# Shaping a minibinder against restriction endonuclease subunit R

The target is restriction endonuclease subunit R from a Crocinitomicaceae bacterium, possibly just one domain of it.

Target sequence: MATETNQAWVQIGEQRLPQLNLPPFAANFRTSDKRNEIKCLSRKKFVALEPEEWVRQHWLHHLSQALNYPLGLISVEHPLNLNGMTRRADIICHDRQGQALLMVECKRHDVPLSKAVLDQILRYHLALKTPTILISNGMQHQAFSAGTNGFEALDFLPLYPKNAEK

Starting binder sequence: MISIEKAKEVAKRYKDLVKKDGDVETIEEGDYIYILKREGDYINVSVRPKDEPIPIFFEIHKDEL

In silico complex, binder last:
């Protein structure tokens, strides 16, 4: 399975992009003297190819192609305000009424999703009142929904709900 | 493994087959299929293994050729 693919899947200069535990997609790369770039599905432009961006692009394609989230309702690097401080969410998926359905926090593939890392992210999103969060480093993916007593782990990746079509 | 270095080699070798904007050429080499398309100052190189339907694209500027 994935344990047999420990080599770089795509080589771009000195960058080696691993095969992630997500469906492949037709990635579009560009390179220059200054940086390597990848075309962002949501932003419709080439952006810097950072390791986290490789994970983010996989999720953008998977959310829209397999999980039925409308691409036009997905925002990338969305500004958030928490206690007067501005931050950016990696990915936010909205319903047609403009309500946030799912937030995705992307980490680079080589950052372990330890309990400490997850707890920090979950605490932050509890303060934001995020209804559902998906945390992924591209190799492991963990989803949580807000309940009455904090976040509860989900055994599945959340699909775009059919009742949100109204 | 798919690499931009190999895509550049293929583009350099066959760039004269795709001189005009919109020109397209398909090159089969080894276990890979390359599709070159002239898009202004770029050659877009689509690369896939023969047994895989999903390609990777590299946009290569003429100055790198």
């Amino acid at each position: 399975m994935a344990t047999e693919t420990n080599q770089a899947w795509v080589q771009i200069g000195e960058q080696r992009l691993p095969q992630l535990n997500l469906p492949p997609f037709a990635a579009n790369f560009r390179t220059s003297d200054k940086r390597n770039e990848i075309k962002c599905l949501s932003r419709k432009k080439f952006v810097a190819l950072e390791p986290e961006e490789w994970v983010r692009q996989h999720w953008l394609h998977h959310l829209s192609q397999a999980l039925n989230y409308p691409l036009g309702l997905i925002s990338v690097e969305h500004p958030l305000n928490l206690n007067g401080m501005t931050r950016r969410a990696d990915i936010i998926c909205h319903d047609r009424q403009g309500q946030a359905l799912l937030m995705v926090e992307c980490k680079r593939h080589d950052v372990p999703l330890s309990k400490a890392v997850l707890d920090q992210i979950l605490r932050y999103h509890l303060a934001l009142k995020t209804p559902t969060i998906l945390i992924s480093n591209g190799m492991q993916h963990q989803a949580f929904s807000a309940g009455t007593n904090g976040f509860e782990a989900l055994d599945f990746l959340p699909l775009y709900p059919k009742n949100a079509e109204k | 493994m798919i690499s931009i270095e190999k895509a550049k080699e293929v583009a350099k070798r066959y760039k004269d087959l795709v001189k005009k904007d919109g020109d397209v050429e398909t090159i089969e080499e080894g276990d890979y299929i390359y599709i070159l398309k002239r898009e202004g100052d770029y050659i877009n190189v689509s690369v896939r293994p023969k047994d895989e339907p999903i390609p990777i694209f590299f946009e290569i500027h003429k100055d790198e050729l």

Every structure and binding outcome described here comes from computational prediction rather than measurement.

## The binder's fourth strand and the loop before it

Does the binder gain or lose predicted affinity with F58→Y? It loses a great deal, so the starting design remains the incumbent, the best design so far. F58, on the binder's fourth strand, rests against target V10, I12 and F29, whereas the tyrosine variant cannot be placed reliably on the target. This greasy patch probably has neither room nor a partner for the added hydroxyl.

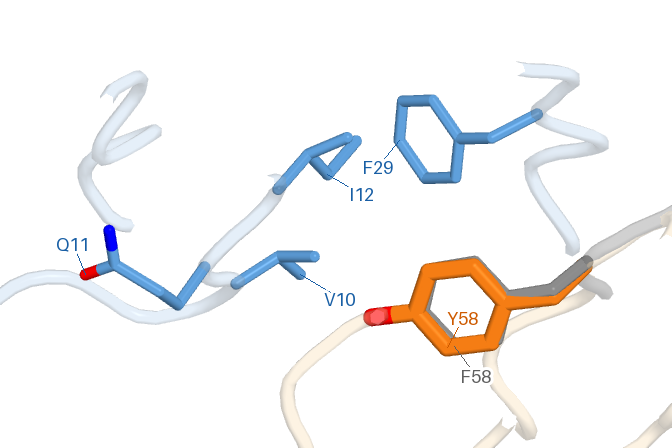
Binder F58→Y beside target V10, Q11, I12 and F29, with the old side chain gray, the new one orange and target residues blue. Only one of the repeated predictions is pictured each time, with dashes for its possible hydrogen bonds; some don't hold up in repeat predictions, and the text doesn't count them.

True or false: I54→V would cost the binder some predicted binding? False; it gains, and this variant becomes the incumbent. In the loop before the fourth strand, valine meets target P24, F25 and A26 just as isoleucine does. Elsewhere, binder E64 gains a hydrogen bond to target T31, and binder S3 eases away from target Q11. The smaller side chain may fit more comfortably, though its own contacts do not explain the gain.

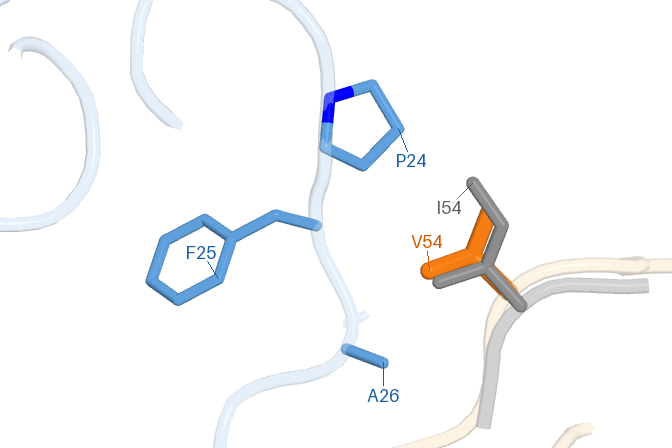
Binder I54→V with target P24, F25 and A26.

With V54 in place, would you classify F58→Y as enhancing, reducing or neutral for affinity? It is predicted to be strongly reducing. The incumbent's phenylalanine lies against target V10 and F29, and tyrosine again leaves no trustworthy bound arrangement. The altered loop does not appear to make the hydroxyl acceptable.

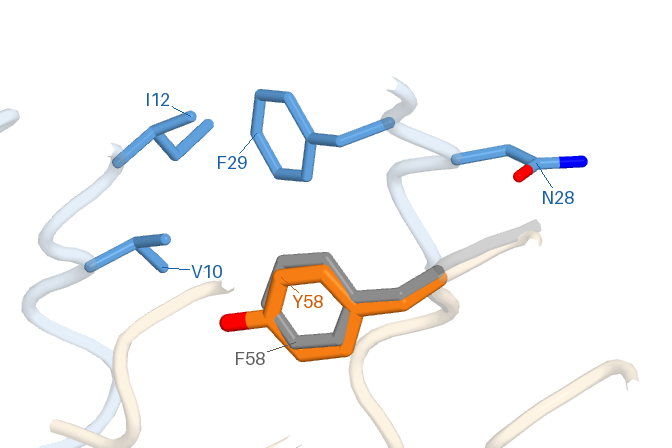
Binder F58→Y with target V10, I12, N28 and F29.

## The first helix and the loop at position 54

Suppose someone swaps in E5→Y: is that an upgrade for binding? No, it is a large predicted downgrade. E5, in the binder's first helix, only grazes target G13 in the incumbent, although it hydrogen-bonds to that residue's backbone in the starting design. With tyrosine, no convincing complex emerges. So light a contact hardly explains the loss, but a bulky ring may fit poorly beside this target loop.

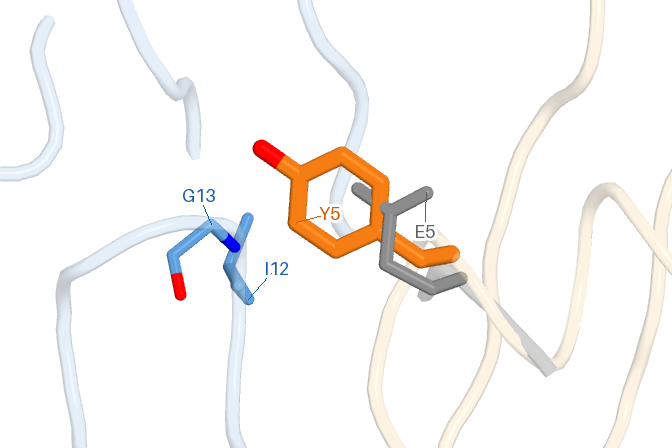
Binder E5→Y with target I12 and G13.

Can you tell whether V54→D damages the interface? Yes, predicted binding suffers badly. Valine covers target P24, F25 and A26, while the aspartate variant finds no dependable position. A likely reason is that a carboxylate must shed water to sit on this nonpolar surface and receives little in return.

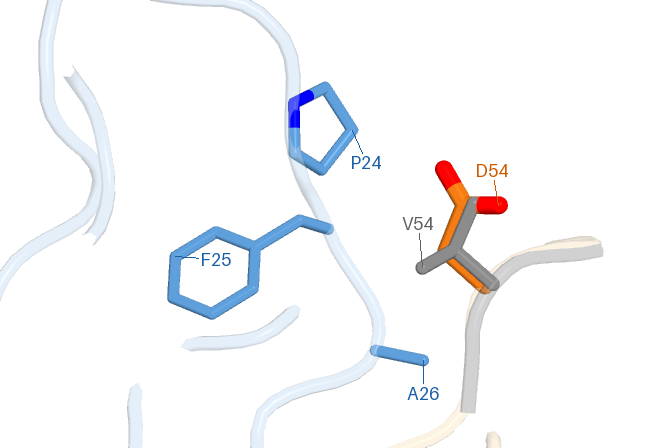
Binder V54→D with target P24, F25 and A26.

How does I4→M fare against the incumbent? It fares better in the prediction and is carried forward. This first-helix position keeps its backbone hydrogen bond with target Q11 and its contact with I12, and methionine also reaches target R30. A long, flexible side chain may follow this surface more easily than branched isoleucine.

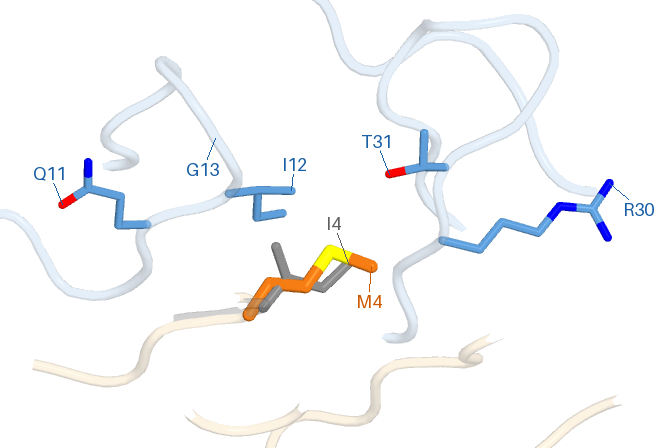
Binder I4→M with target Q11, I12, G13, R30 and T31.

Does M4→Y gain or lose affinity relative to the new incumbent? It loses predicted affinity, so methionine stays. Tyrosine preserves the backbone bond to target Q11 and the contact with I12, but leans on T31 instead of R30. Its rigid ring plausibly adapts less well than methionine does.

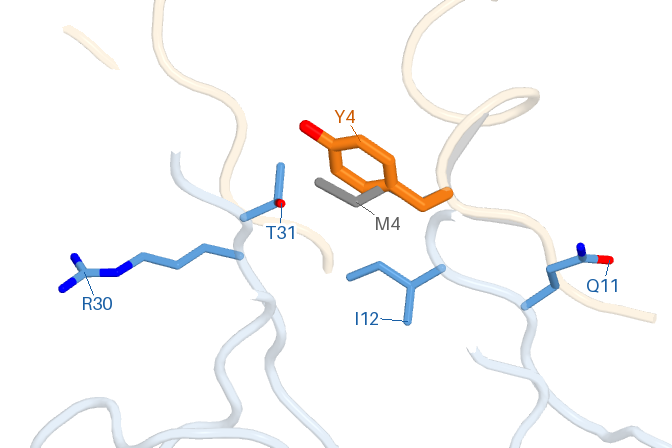
Binder M4→Y with target Q11, I12, R30 and T31.

## Along the paired backbones

True or false: F57→H would weaken predicted binding? False; it strengthens it, and H57 joins V54 and M4 in the incumbent. Either ring on this fourth-strand position lies against target A26 and N28, while the backbone hydrogen-bonds to target A27 and F29. Nearby, binder E59 gains a hydrogen bond to target N28, and binder I56 loses contact with target A27. The smaller, more polar ring may be a better neighbor for the asparagine.

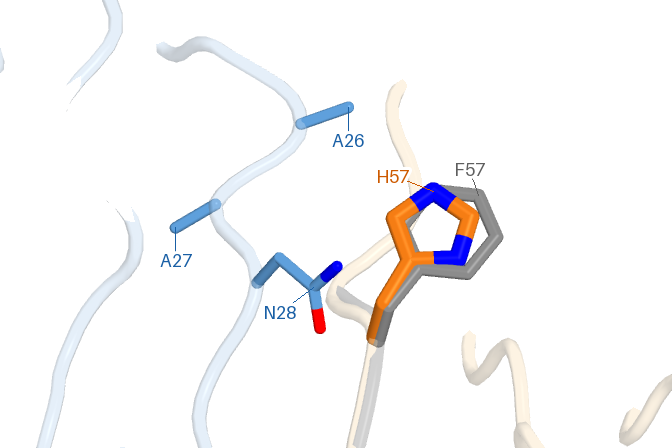
Binder F57→H with target A26, A27 and N28.

Is S3→H enhancing, reducing or neutral for affinity? It is predicted to be neutral, and the incumbent keeps serine. In the binder's opening loop, histidine turns a glancing contact with target Q11 into a fuller one, and binder I56 regains target A27. More contact does not automatically make a better design.

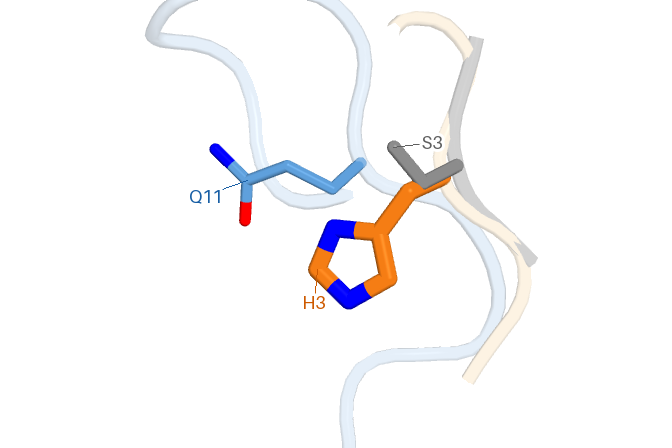
Binder S3→H with target Q11.

## The target's nonpolar patches

Suppose V54→F is swapped in: would binding be upgraded? No, the prediction is a steep downgrade. Valine spans target P24, F25 and A26, but phenylalanine retains only P24. Binder M4 also loses target R30, and the gains, a salt bridge from binder E59 to target R30 and contact between binder I56 and target A27, do not compensate. The ring seems too large to settle against this loop.

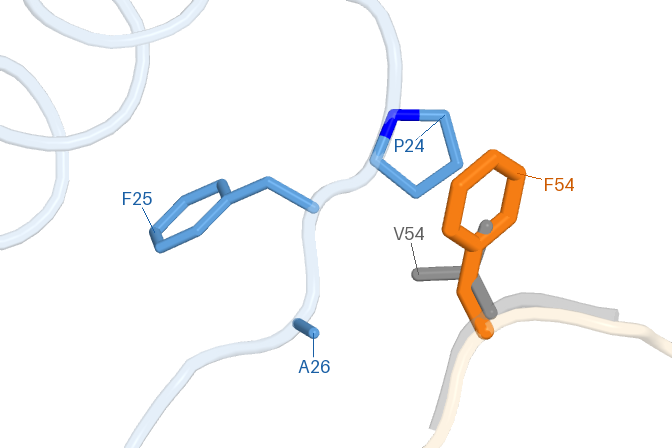
Binder V54→F with target P24, F25 and A26.

Would you say that F58→K damages the interface? Yes, binding is expected to suffer severely. Phenylalanine's packing against target V10, I12 and F29 gives way to a complex that cannot be modelled with confidence. Lysine removes the ring and would presumably bury a charge among nonpolar side chains.

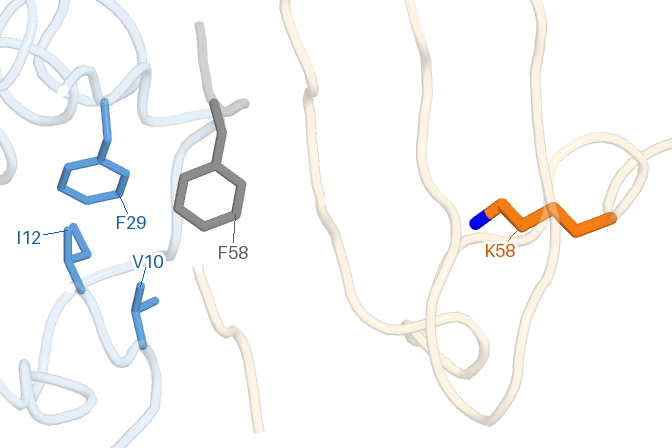
Binder F58→K with target V10, I12 and F29.

How does F58→Y fare now that the incumbent carries M4 and H57? It fares far worse in the prediction. This trial does yield a bound arrangement, in which tyrosine keeps target F29 but loses V10 and I12. That fits the idea that the hydroxyl keeps the ring from seating fully.

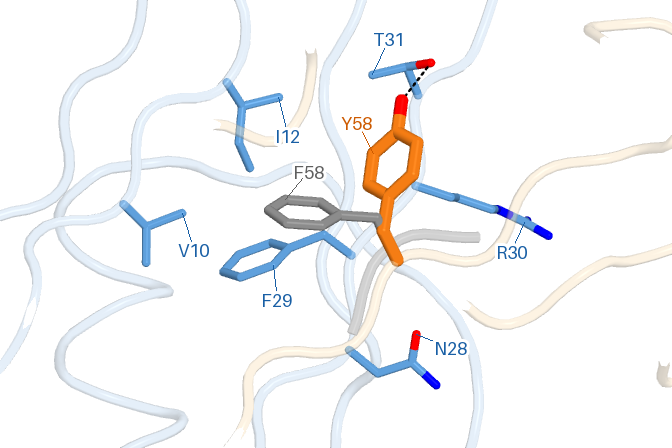
Binder F58→Y with target V10, I12, N28, F29, R30 and T31.

Does F58→W gain or lose affinity? It loses heavily in predicted affinity. Tryptophan still touches target V10, I12 and F29, although binder M4 slips off target R30. The contacts alone do not account for so large a drop; the bigger ring may strain the fit even while meeting the same partners.

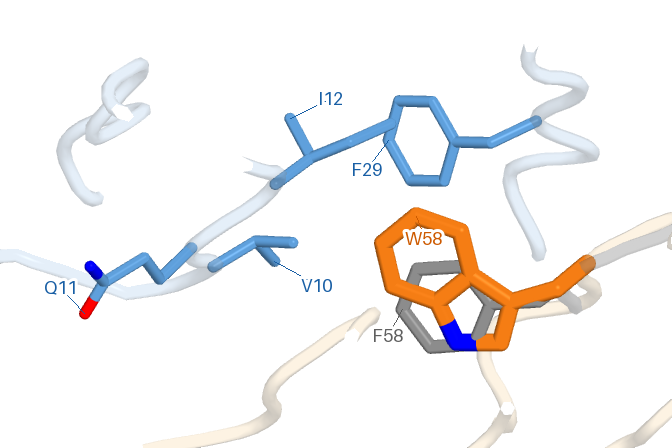
Binder F58→W with target V10, Q11, I12 and F29.

True or false: F58→D would cost the binder some of its binding? True, and the predicted loss is large. Where phenylalanine nestles against target V10, I12 and F29, aspartate leaves the binder without a credible placement. Being short and charged, it probably can neither fill this patch nor tolerate burial in it.

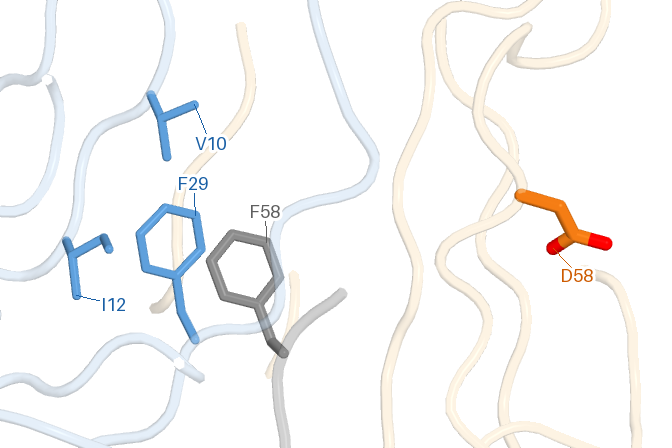
Binder F58→D with target V10, I12 and F29.

## The binder's loops

Would you class S3→A as enhancing, reducing or neutral? Its computed effect on affinity is neutral, so serine stays. Both side chains merely brush target Q11. Together with the histidine trial, this suggests that little depends on serine's hydroxyl.

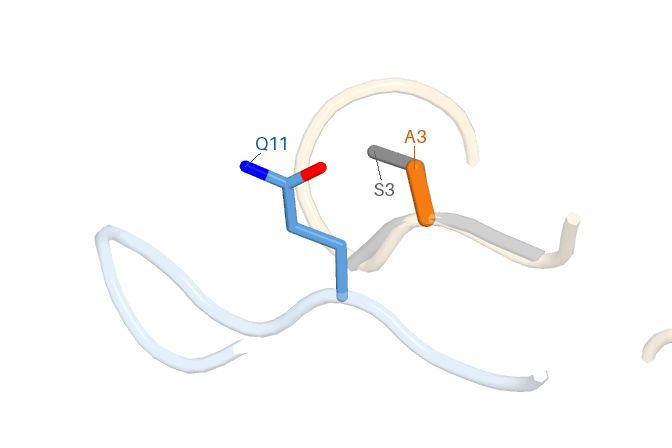
Binder S3→A with target Q11.

Suppose someone introduces E64→K: is that an upgrade? No, predicted binding is more of a wash, and the change is not kept. Near the binder's C terminus, glutamate just skims target T31, whereas lysine forms a salt bridge with target D33. Binder M4 meanwhile loses target R30. These effects may cancel, or both may be small, as salt bridges on flexible tails often are.

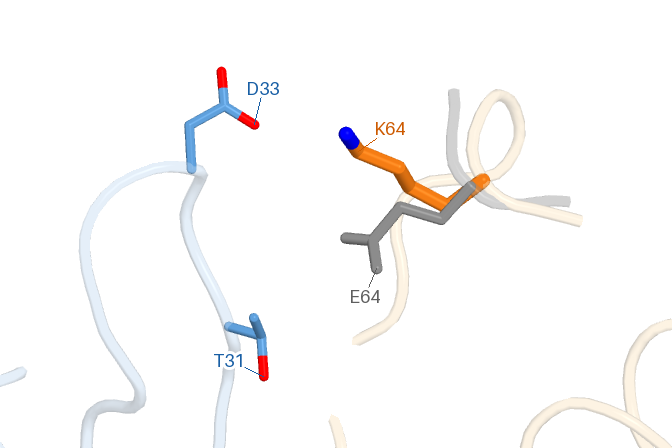
Binder E64→K with target T31 and D33.

Can you tell whether P55→N harms the interface? Yes, predicted binding suffers, and proline stays. Just before the fourth strand, proline sits against target A26, while asparagine makes only faint contact with F25, A26 and A27. Binder V54 loses target P24, although binder I56 picks up target A27. Proline's rigidity probably holds the loop in a shape that also positions V54.

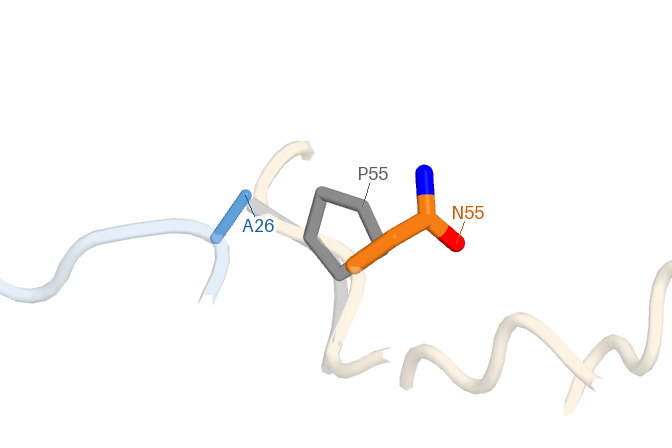
Binder P55→N with target A26.

## The whole interface

The best design carries I4→M/I54→V/F57→H. It is predicted to bind far better than the starting design, with a confidently modelled interface.

Final binder sequence: MISMEKAKEVAKRYKDLVKKDGDVETIEEGDYIYILKREGDYINVSVRPKDEPVPIHFEIHKDEL

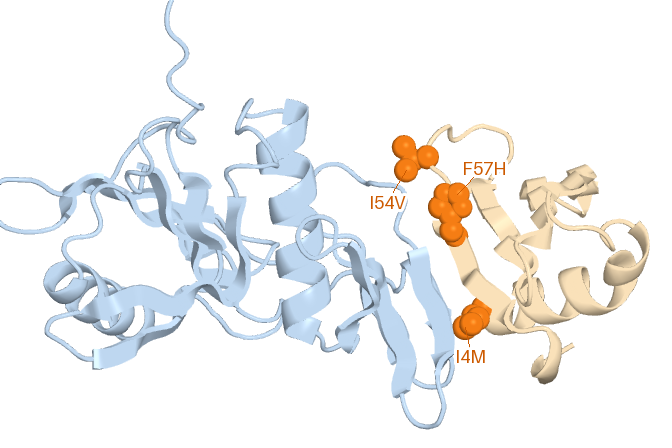
The final complex, with the target pale blue, the binder pale orange and the side chains that differ from the start shown as orange spheres.

The predictions favor a binder that pairs its backbone with two stretches of the target. Binder I2 and M4 hydrogen-bond along the target strand bearing W9 and Q11, while binder H57 and E59 pair along target A27 to F29. Between these stretches, binder I56 and F58 cover the nonpolar surface formed by target W9, V10, I12 and F29. Position 58 strongly favors phenylalanine: tyrosine, tryptophan, lysine and aspartate are all predicted to do far worse.

Against target P24, F25 and A26, the predictions favor a small hydrophobic side chain at binder position 54, followed by proline, and disfavor a negative charge or a large ring at 54. On the binder's first helix, they prefer flexible methionine at position 4 and glutamate at 5, with tyrosine best avoided at both. Beside target N28, they prefer histidine to phenylalanine at binder position 57. Binder positions 3 and 64 tolerate the changes tried, but extra contacts there bring no predicted benefit.